The binder covered a mostly helical surface of a HEPN domain-containing protein from Flavobacterium, where exposed leucines, a histidine and a tyrosine lay among polar and charged side chains.

Target sequence: MSEYITKSLNNFESAELLFDNEKYSSSIHCVYYSTYQIILYILKYKLNNEWDSFQERKYAESLNSKNFKEDSHNLTISFIKENITTTNETFGRLFDSKIGILKRYRHTADYKEDAIDTRTATISLDLSRTINDELIKHFAL

Starting minibinder, 76 residues: MTLEELKEALAAAERGEAKILDGIQDVLNARMSPAKKEIILNGMQQSSEDFYDEGQRIRRAMREAERREAREARGQ

Predicted complex (target, then binder):
Amino acid sequence: MSEYITKSLNNFESAELLFDNEKYSSSIHCVYYSTYQIILYILKYKLNNEWDSFQERKYAESLNSKNFKEDSHNLTISFIKENITTTNETFGRLFDSKIGILKRYRHTADYKEDAIDTRTATISLDLSRTINDELIKHFAL
Amino acid sequence: MTLEELKEALAAAERGEAKILDGIQDVLNARMSPAKKEIILNGMQQSSEDFYDEGQRIRRAMREAERREAREARGQ
């Protein structure tokens, strides 16, 4: 099993445990990375003929970025969204909306002092589960 | 980034690290098999290290910002 898929499954299981222990910020962190690692798997192993193009864009972004981590995440998400949209515009739009919400919640959970309530953590678990299932189906993982 | 913006970014990275370390403690105390704990903790420890490394990059950037602002104050 790929390192990315193994990490994704471990992150999702961690998120469920953390949720059950009311550690909502860490739960959201883990479900976001669960989805992010599936996206990285797809880019590297299912879209490997586009891997060099993705790496070139990532390098160019690093030269101009004040926050390379967040910009790298945005580029990764945008690249897979563009690929999905090429073959299924409706799924591309829905993916973009769902991953945008999840990424925003993860940014708040990781970096802001705001308390994270149960509802936000529940939504994040549901988004990650849904996005992961849709990506698995679309890319025949 | 200004020195003040970098100080805020450092505080945010330290909060992220602290939140993950707190979650690690919950996993250590949870009722689950040792094998499952090891898998989950390895992932969470990586997350903790990533926040620590982010903090170190910010500390370096802060030293550079201090030097730049000192030069600007002298070199007007």

All structures and effects on binding were predicted rather than measured, and may be mistaken.

From the binder's first helix, Ala12 and Arg15 met target Tyr111, Ile20 lay against target His29, and Asp22 and Asp26 paired with target Lys23. Binder Val27, Ala30, Met32 and Met44 covered the patch formed by target Leu17 and Leu18. From the second helix, Phe51 rested among target His29, Asp110 and Tyr111.

The first variant, Ile24Leu, ranked worse than the starting design. Binder Ile24, in the first helix, had no stable target contact, and the variant could not be placed reliably on the target, so the contacts did not explain the decline.

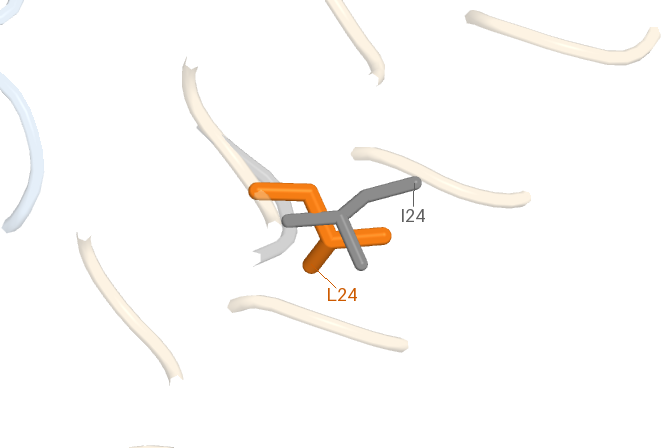
Ile24Leu is shown with the old side chain gray and the new one orange; target residues, blue in close-ups, are too distant to appear here. These views use one predicted model apiece and draw its polar contacts as dashes; the text goes by what most predictions agree on, which may be fewer bonds.

Ile39Thr + Asp50Asn, both in the second helix, gave a far poorer predicted binder. Ile39 had rested against target Asn10, while Asp50 had no regular partner. Threonine offers less nonpolar surface and asparagine removes a charge, but with the binding mode uncertain, neither could be singled out.

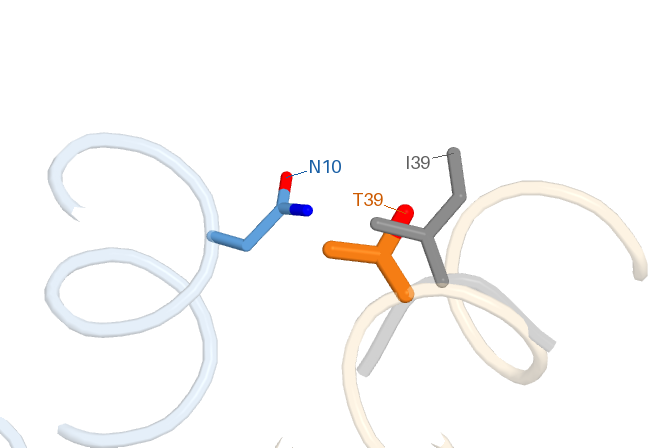
Ile39Thr is shown beside target Asn10.

With Ala13Lys + Phe51Val, predicted affinity was lower. Binder Ala13 had only grazed target Tyr111, whereas Phe51 had spanned target His29, Asp110 and Tyr111. No dependable complex emerged. Valine was probably too short to replace the ring, although the lysine may also have contributed.

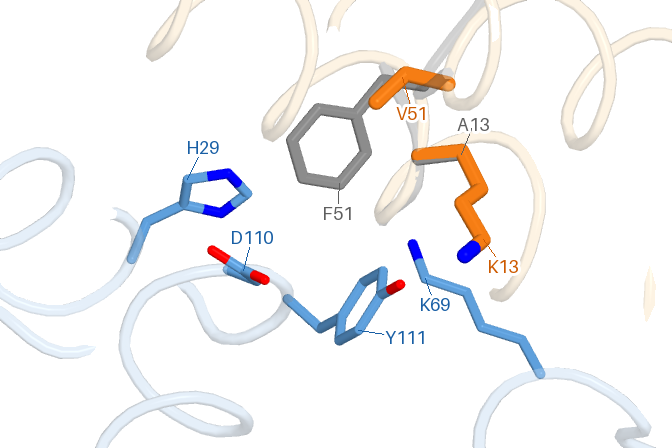
Phe51Val and Ala13Lys are shown with target His29, Lys69, Asp110 and Tyr111.

The calculation strongly disfavored Arg15Gln + Lys36Leu. Arg15 had formed a salt bridge with target Glu113 and a hydrogen bond to the backbone of target Tyr111, and Lys36, in the second helix, had paired with target Glu13. Removing both positive charges plausibly weakened attraction to these glutamates, though the new geometry was unresolved.

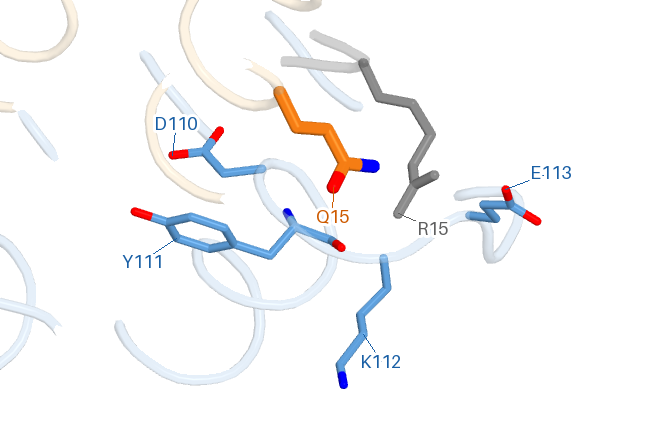
Arg15Gln is shown with target Asp110, Tyr111, Lys112 and Glu113.

Ile39Thr + Ser47Thr + Asp50Asn ranked far worse than the starting design. Ser47, in the second helix, had hydrogen-bonded to target His29, and threonine keeps the hydroxyl while adding a methyl group. The variant had no trustworthy placement, but the other two mutations had already fared badly together, leaving the methyl's effect unknown.

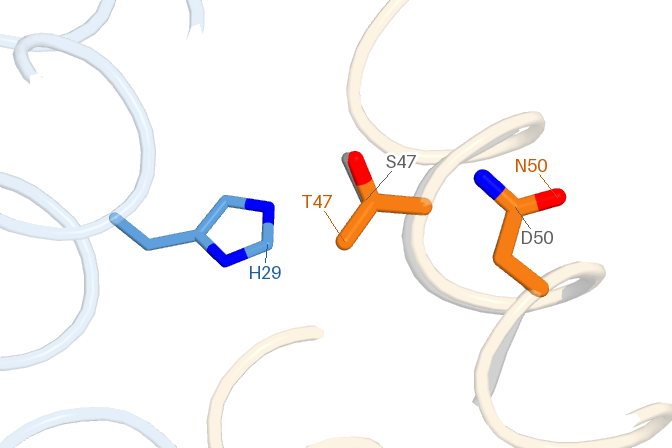
Ser47Thr and Asp50Asn are shown near target His29.

Ile24Leu + Ile39Thr + Gly43Ala was predicted to bind better and became the best design so far. Leu24 made no lasting contact, Thr39 touched target Asn10 more lightly than isoleucine had, and binder Ile40 gained packing against target Glu13. Ala43 brushed target Asn10 and Asn11, where glycine had no steady partner. Alanine favors helix formation and may have stabilized the second helix, but its contribution was not isolated.

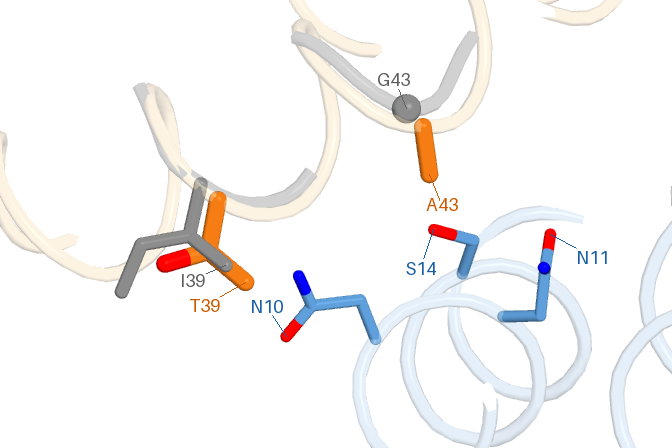
Ile39Thr and Gly43Ala are shown with target Asn10, Asn11 and Ser14.

Adding Gly16Ala + Val27Ile in the first helix raised predicted affinity, and both were carried forward. Gly16 had shared a backbone hydrogen bond with target Asp110; Ala16 instead lay against target Asp110 and Tyr111. Position 27 moved from target Leu17 to Leu18 and Asn21. Either added carbon may have improved the fit. Elsewhere, binder Met1 reached target Lys66, while contacts with target Ser25 and Glu13 were lost.

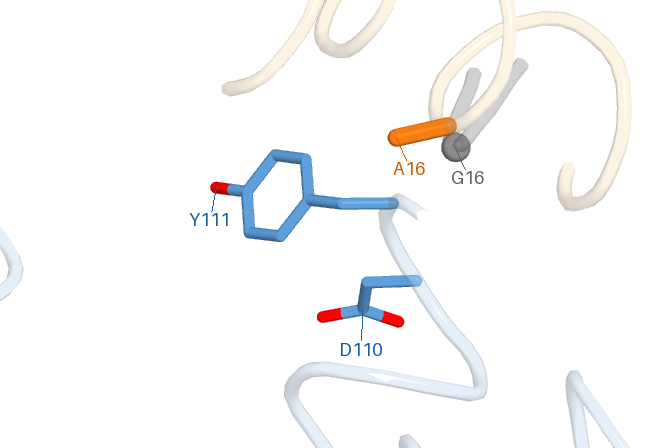
Gly16Ala is shown beside target Asp110 and Tyr111.

Ala13Val + Asp22Asn + Gly23Gln + Asp26Phe was a poorer predicted binder than the best design so far. Val13 still only skimmed target Tyr111, and Asn22 made no stable contact. Gln23 gained packing against target Lys23 and Ser26, and Phe26 lay against target Asn21 and Lys23. However, the salt bridges from Asp26 to target Lys23 and from binder Glu54 to target Lys69 disappeared, suggesting that extra packing did not compensate for lost charge pairing.

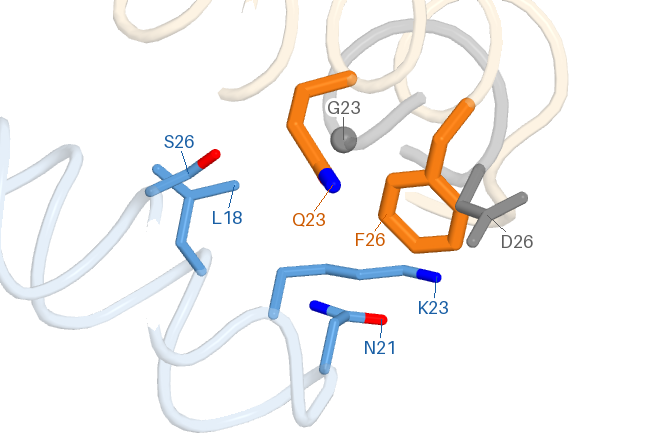
Asp26Phe and Gly23Gln are shown with target Leu18, Asn21, Lys23 and Ser26.

Ser47Thr + Asp50Asn was predicted to bind much worse. Ser47 had both packed against and hydrogen-bonded to target His29, and the variant could not be positioned with confidence. A branched side chain may have fitted poorly in this particular arrangement, but its effect was inseparable from that of Asn50.

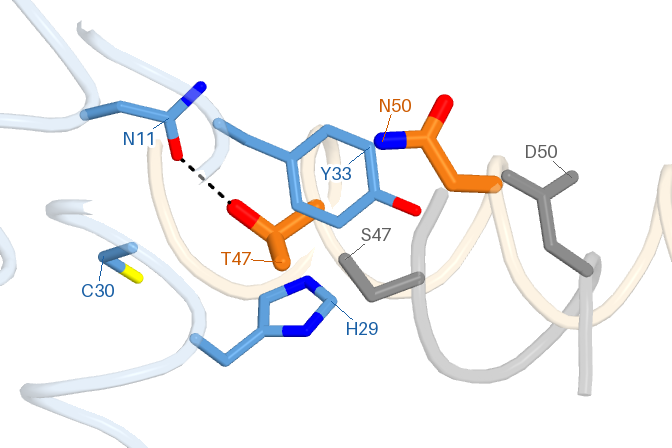
Ser47Thr and Asp50Asn are shown with target Asn11, His29, Cys30 and Tyr33.

For Ile27Val + Asp50Asn, predicted affinity was far lower. Val27 returned from target Leu18 and Asn21 to Leu17, and binder Met1 left target Lys66. Neither residue at position 50 engaged the target consistently. These modest changes did not account for so large a decline.

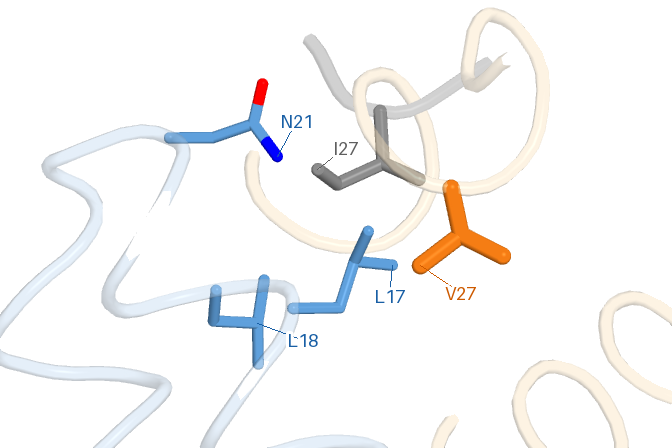
Ile27Val is shown with target Leu17, Leu18 and Asn21.

Ala12Met + Phe51Arg was heavily disfavored by the calculation. Both original residues had leaned on target Tyr111, and no reliable arrangement was found for their replacements. Methionine may have crowded the tyrosine, or the flexible, charged arginine may have suited the site less well than a phenyl ring, even with target Asp110 nearby.

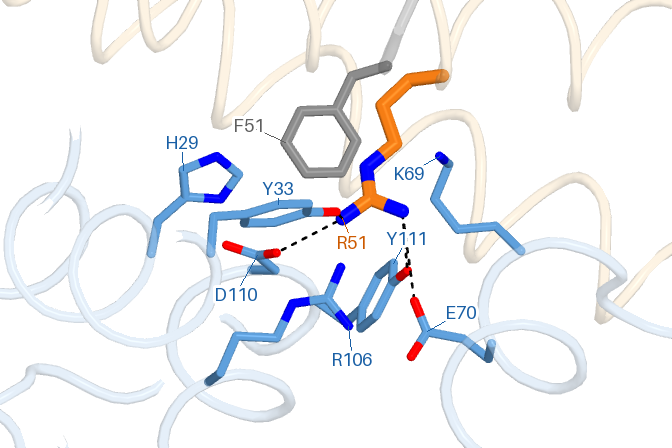
Phe51Arg is shown with target residues including His29, Arg106, Asp110 and Tyr111.

The single mutation Ala43Pro ranked better and was retained. Alanine had contacted target Asn11, whereas proline lay against both Asn10 and Asn11. Binder Thr39 gained a backbone hydrogen bond to target Asn10, and binder Ile40 and Met44 reached target Glu13 and Cys30, respectively, although the contact with target Lys66 was lost. Proline usually disrupts helices, but here it apparently helped seat the second helix against the target.

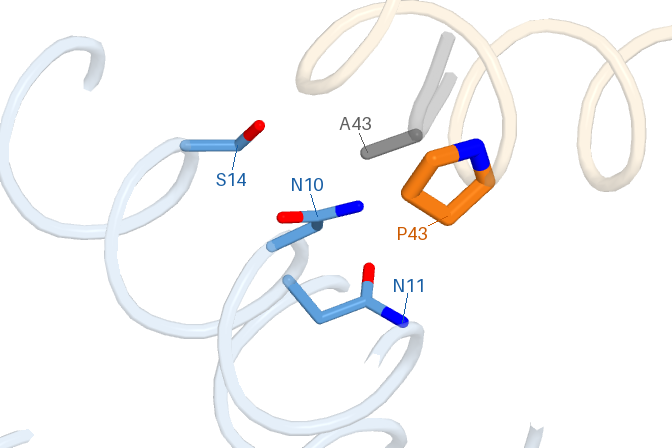
Ala43Pro is shown with target Asn10, Asn11 and Ser14.

Ala16Ile + Asp22Tyr + Ile27Tyr produced a much poorer predicted binder. In the best design so far, Ala16 sat against target Asp110 and Tyr111, Asp22 paired with target Lys23, and Ile27 touched target Leu17. The variant's orientation was uncertain, but all three mutations added bulk and one removed a charge, making crowding or a lost salt bridge plausible causes.

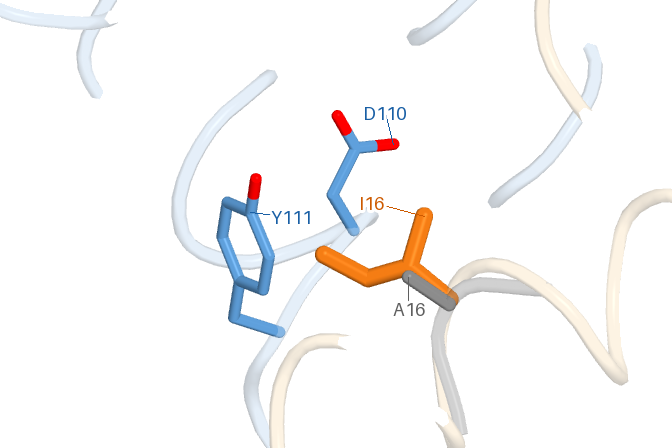
Ala16Ile is shown beside target Asp110 and Tyr111.

Predicted affinity for Ile20Thr + Lys36Asn + Phe51Gln was much lower. Ile20 and Phe51 had both covered target His29, and Lys36 had formed a salt bridge with target Glu13. The new contacts could not be established, but smaller, neutral polar residues would probably provide neither the hydrophobic cover nor the charge.

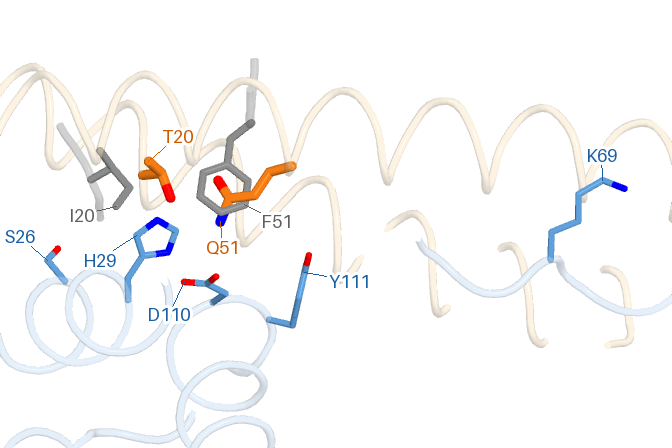
Phe51Gln and Ile20Thr are shown with target Ser26, His29, Lys69, Asp110 and Tyr111.

Thr39Leu + Glu54Ala ranked far worse. Thr39 had made a backbone hydrogen bond to target Asn10. Farther along the second helix, Glu54 had paired with target Lys69 and hydrogen-bonded to target Tyr111, neither of which an alanine side chain can do. That loss was a likely cause, although without a well-defined complex the leucine could not be excluded.

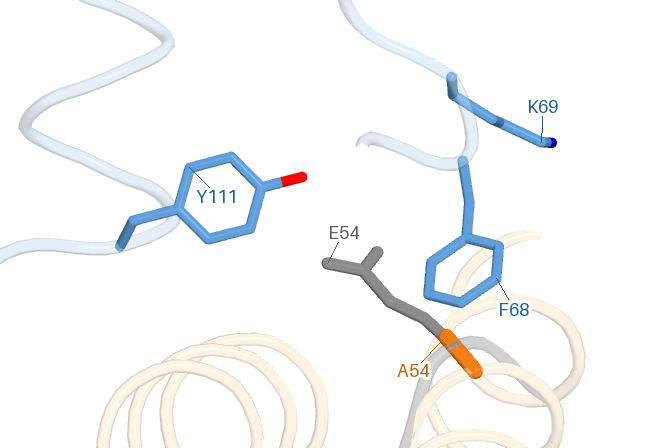
Glu54Ala is shown with target Phe68, Lys69 and Tyr111.

Ala16Ser + Asp22Asn + Ile27Phe was predicted to bind far worse. It introduced a hydroxyl where Ala16 had met target Asp110 and Tyr111, neutralized a partner of target Lys23, and enlarged the residue facing target Leu17. Any of these might have disturbed the first helix's fit, and the binding mode remained unclear.

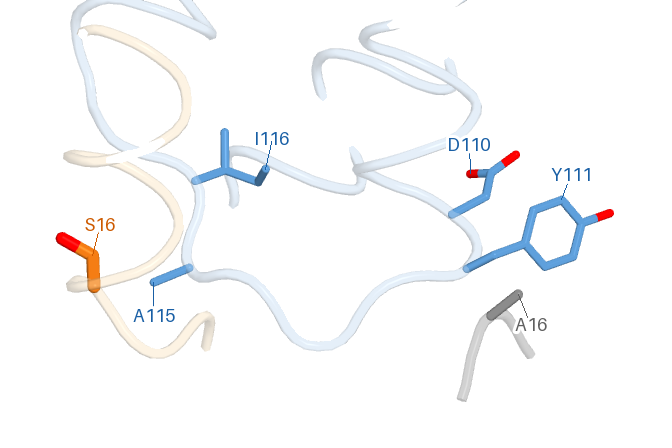
Ala16Ser is shown with target Asp110, Tyr111, Ala115 and Ile116.

Leu41Lys + Asp50Asn was favored by the calculation and became the best design so far. Neither second-helix position contacted the target steadily, before or after. Binder Asp26 gained a hydrogen bond to target Asn21, while binder Arg15 lost its salt bridge with target Glu113 and binder Asp22 its packing against target Lys23. The contacts offered no clear explanation. Every earlier variant containing Asp50Asn had ranked far worse, so its effect may have depended on the accompanying residues.

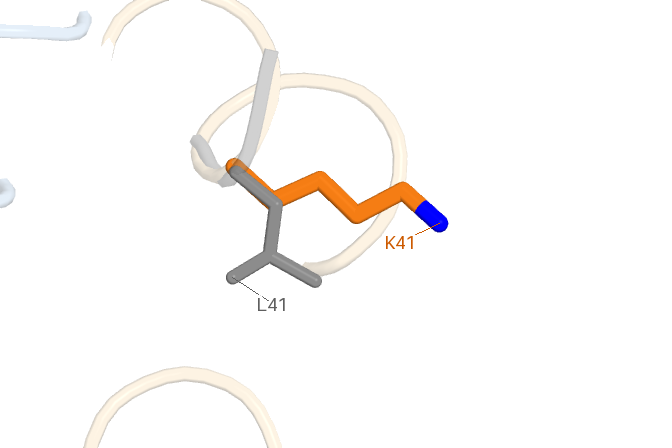
Leu41Lys is shown with no target residue near enough to draw.

Ile27Val + Pro43Ala + Ser47Thr + Arg57Glu gave a better predicted binder, and all four were kept. The binder shifted on the target, and Glu57, in the second helix, hydrogen-bonded to target Ser72, where arginine had lacked a partner. Val27 met target Leu18 and Asn21 rather than Ser14 and Leu17. Ala43 only skirted the residues proline had pressed against, and Thr47 lost the hydrogen bond to target His29. Binder Arg15 released target Tyr111 and Glu113, while binder Lys19 gained packing with target Asp110 and binder Ile20 engaged target Ser25 and Ser26. Since two mutations reversed earlier accepted ones, the benefit may have come from the new seating as a whole.

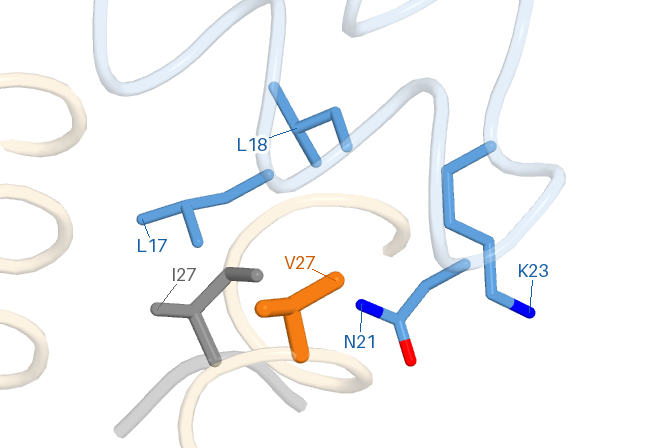
Ile27Val is shown with target Leu17, Leu18, Asn21 and Lys23.

Phe51Ala alone lowered predicted affinity sharply. The ring had lain against target His29 and Asp110, whereas alanine held no contact. The binder shifted, separating its Ala12 from target Tyr111 and breaking the hydrogen bond from its Asn42 to target Asn10. This isolated change suggested that Phe51 helped hold the wider interface in register.

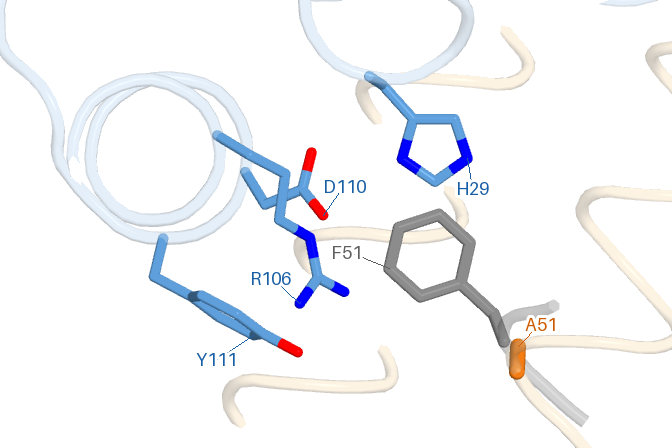
Phe51Ala is shown with target His29, Arg106, Asp110 and Tyr111.

The best design overall therefore kept Phe51 and differed from the start by Gly16Ala + Ile24Leu + Ile39Thr + Leu41Lys + Gly43Ala + Ser47Thr + Asp50Asn + Arg57Glu. It ranked far better than the starting design, and its interface was predicted with confidence.

Final sequence: MTLEELKEALAAAERAEAKILDGLQDVLNARMSPAKKETIKNAMQQTSENFYDEGQEIRRAMREAERREAREARGQ

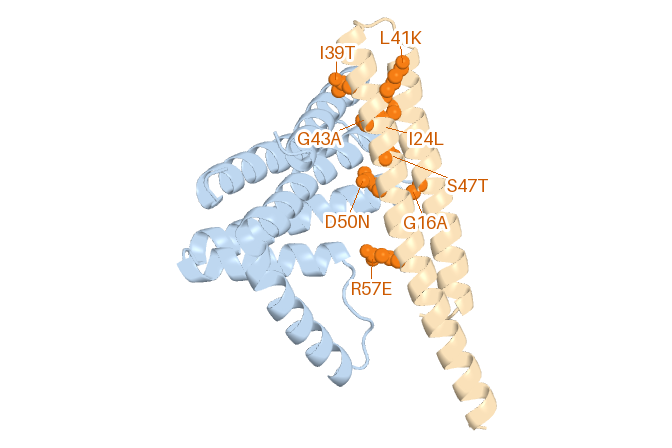
The whole final complex is shown with the target pale blue, the binder pale orange and the side chains that differ from the start as orange spheres.

Against this target, the predictions favored hydrophobic cover around target His29, Asp110 and Tyr111. The clearest evidence was for phenylalanine at binder position 51, accompanied by isoleucine at 20 and alanines at 12 and 16. Medium-sized aliphatic residues at binder positions 24, 27 and 40 covered target Leu17 and Leu18. Near target Asn10 and Asn11, the favored designs carried compact residues: threonine at binder position 39 and alanine or proline at 43.

Polar partners surrounded this packing in the final model. Binder Asp26, Glu49 and Glu54 paired with target Lys23, Lys7 and Arg106, respectively, and binder Asn42, Gln46, Asn50 and Glu57 hydrogen-bonded in turn to target Asn10, Asn11, His29 and Ser72. Binder Lys19 bonded to the target backbone at Ala109 and Lys112.

The predictions disfavored every tested replacement of binder Phe51. On the weaker evidence of combined mutations, they also disfavored bulky residues at binder positions 12 and 16, aromatic rings at 27, and loss of the charges at 22, 26, 36 and 54. Leu24, Thr39, Thr47 and Asn50 each appeared in both better and poorer predicted binders, and were favored only in particular combinations.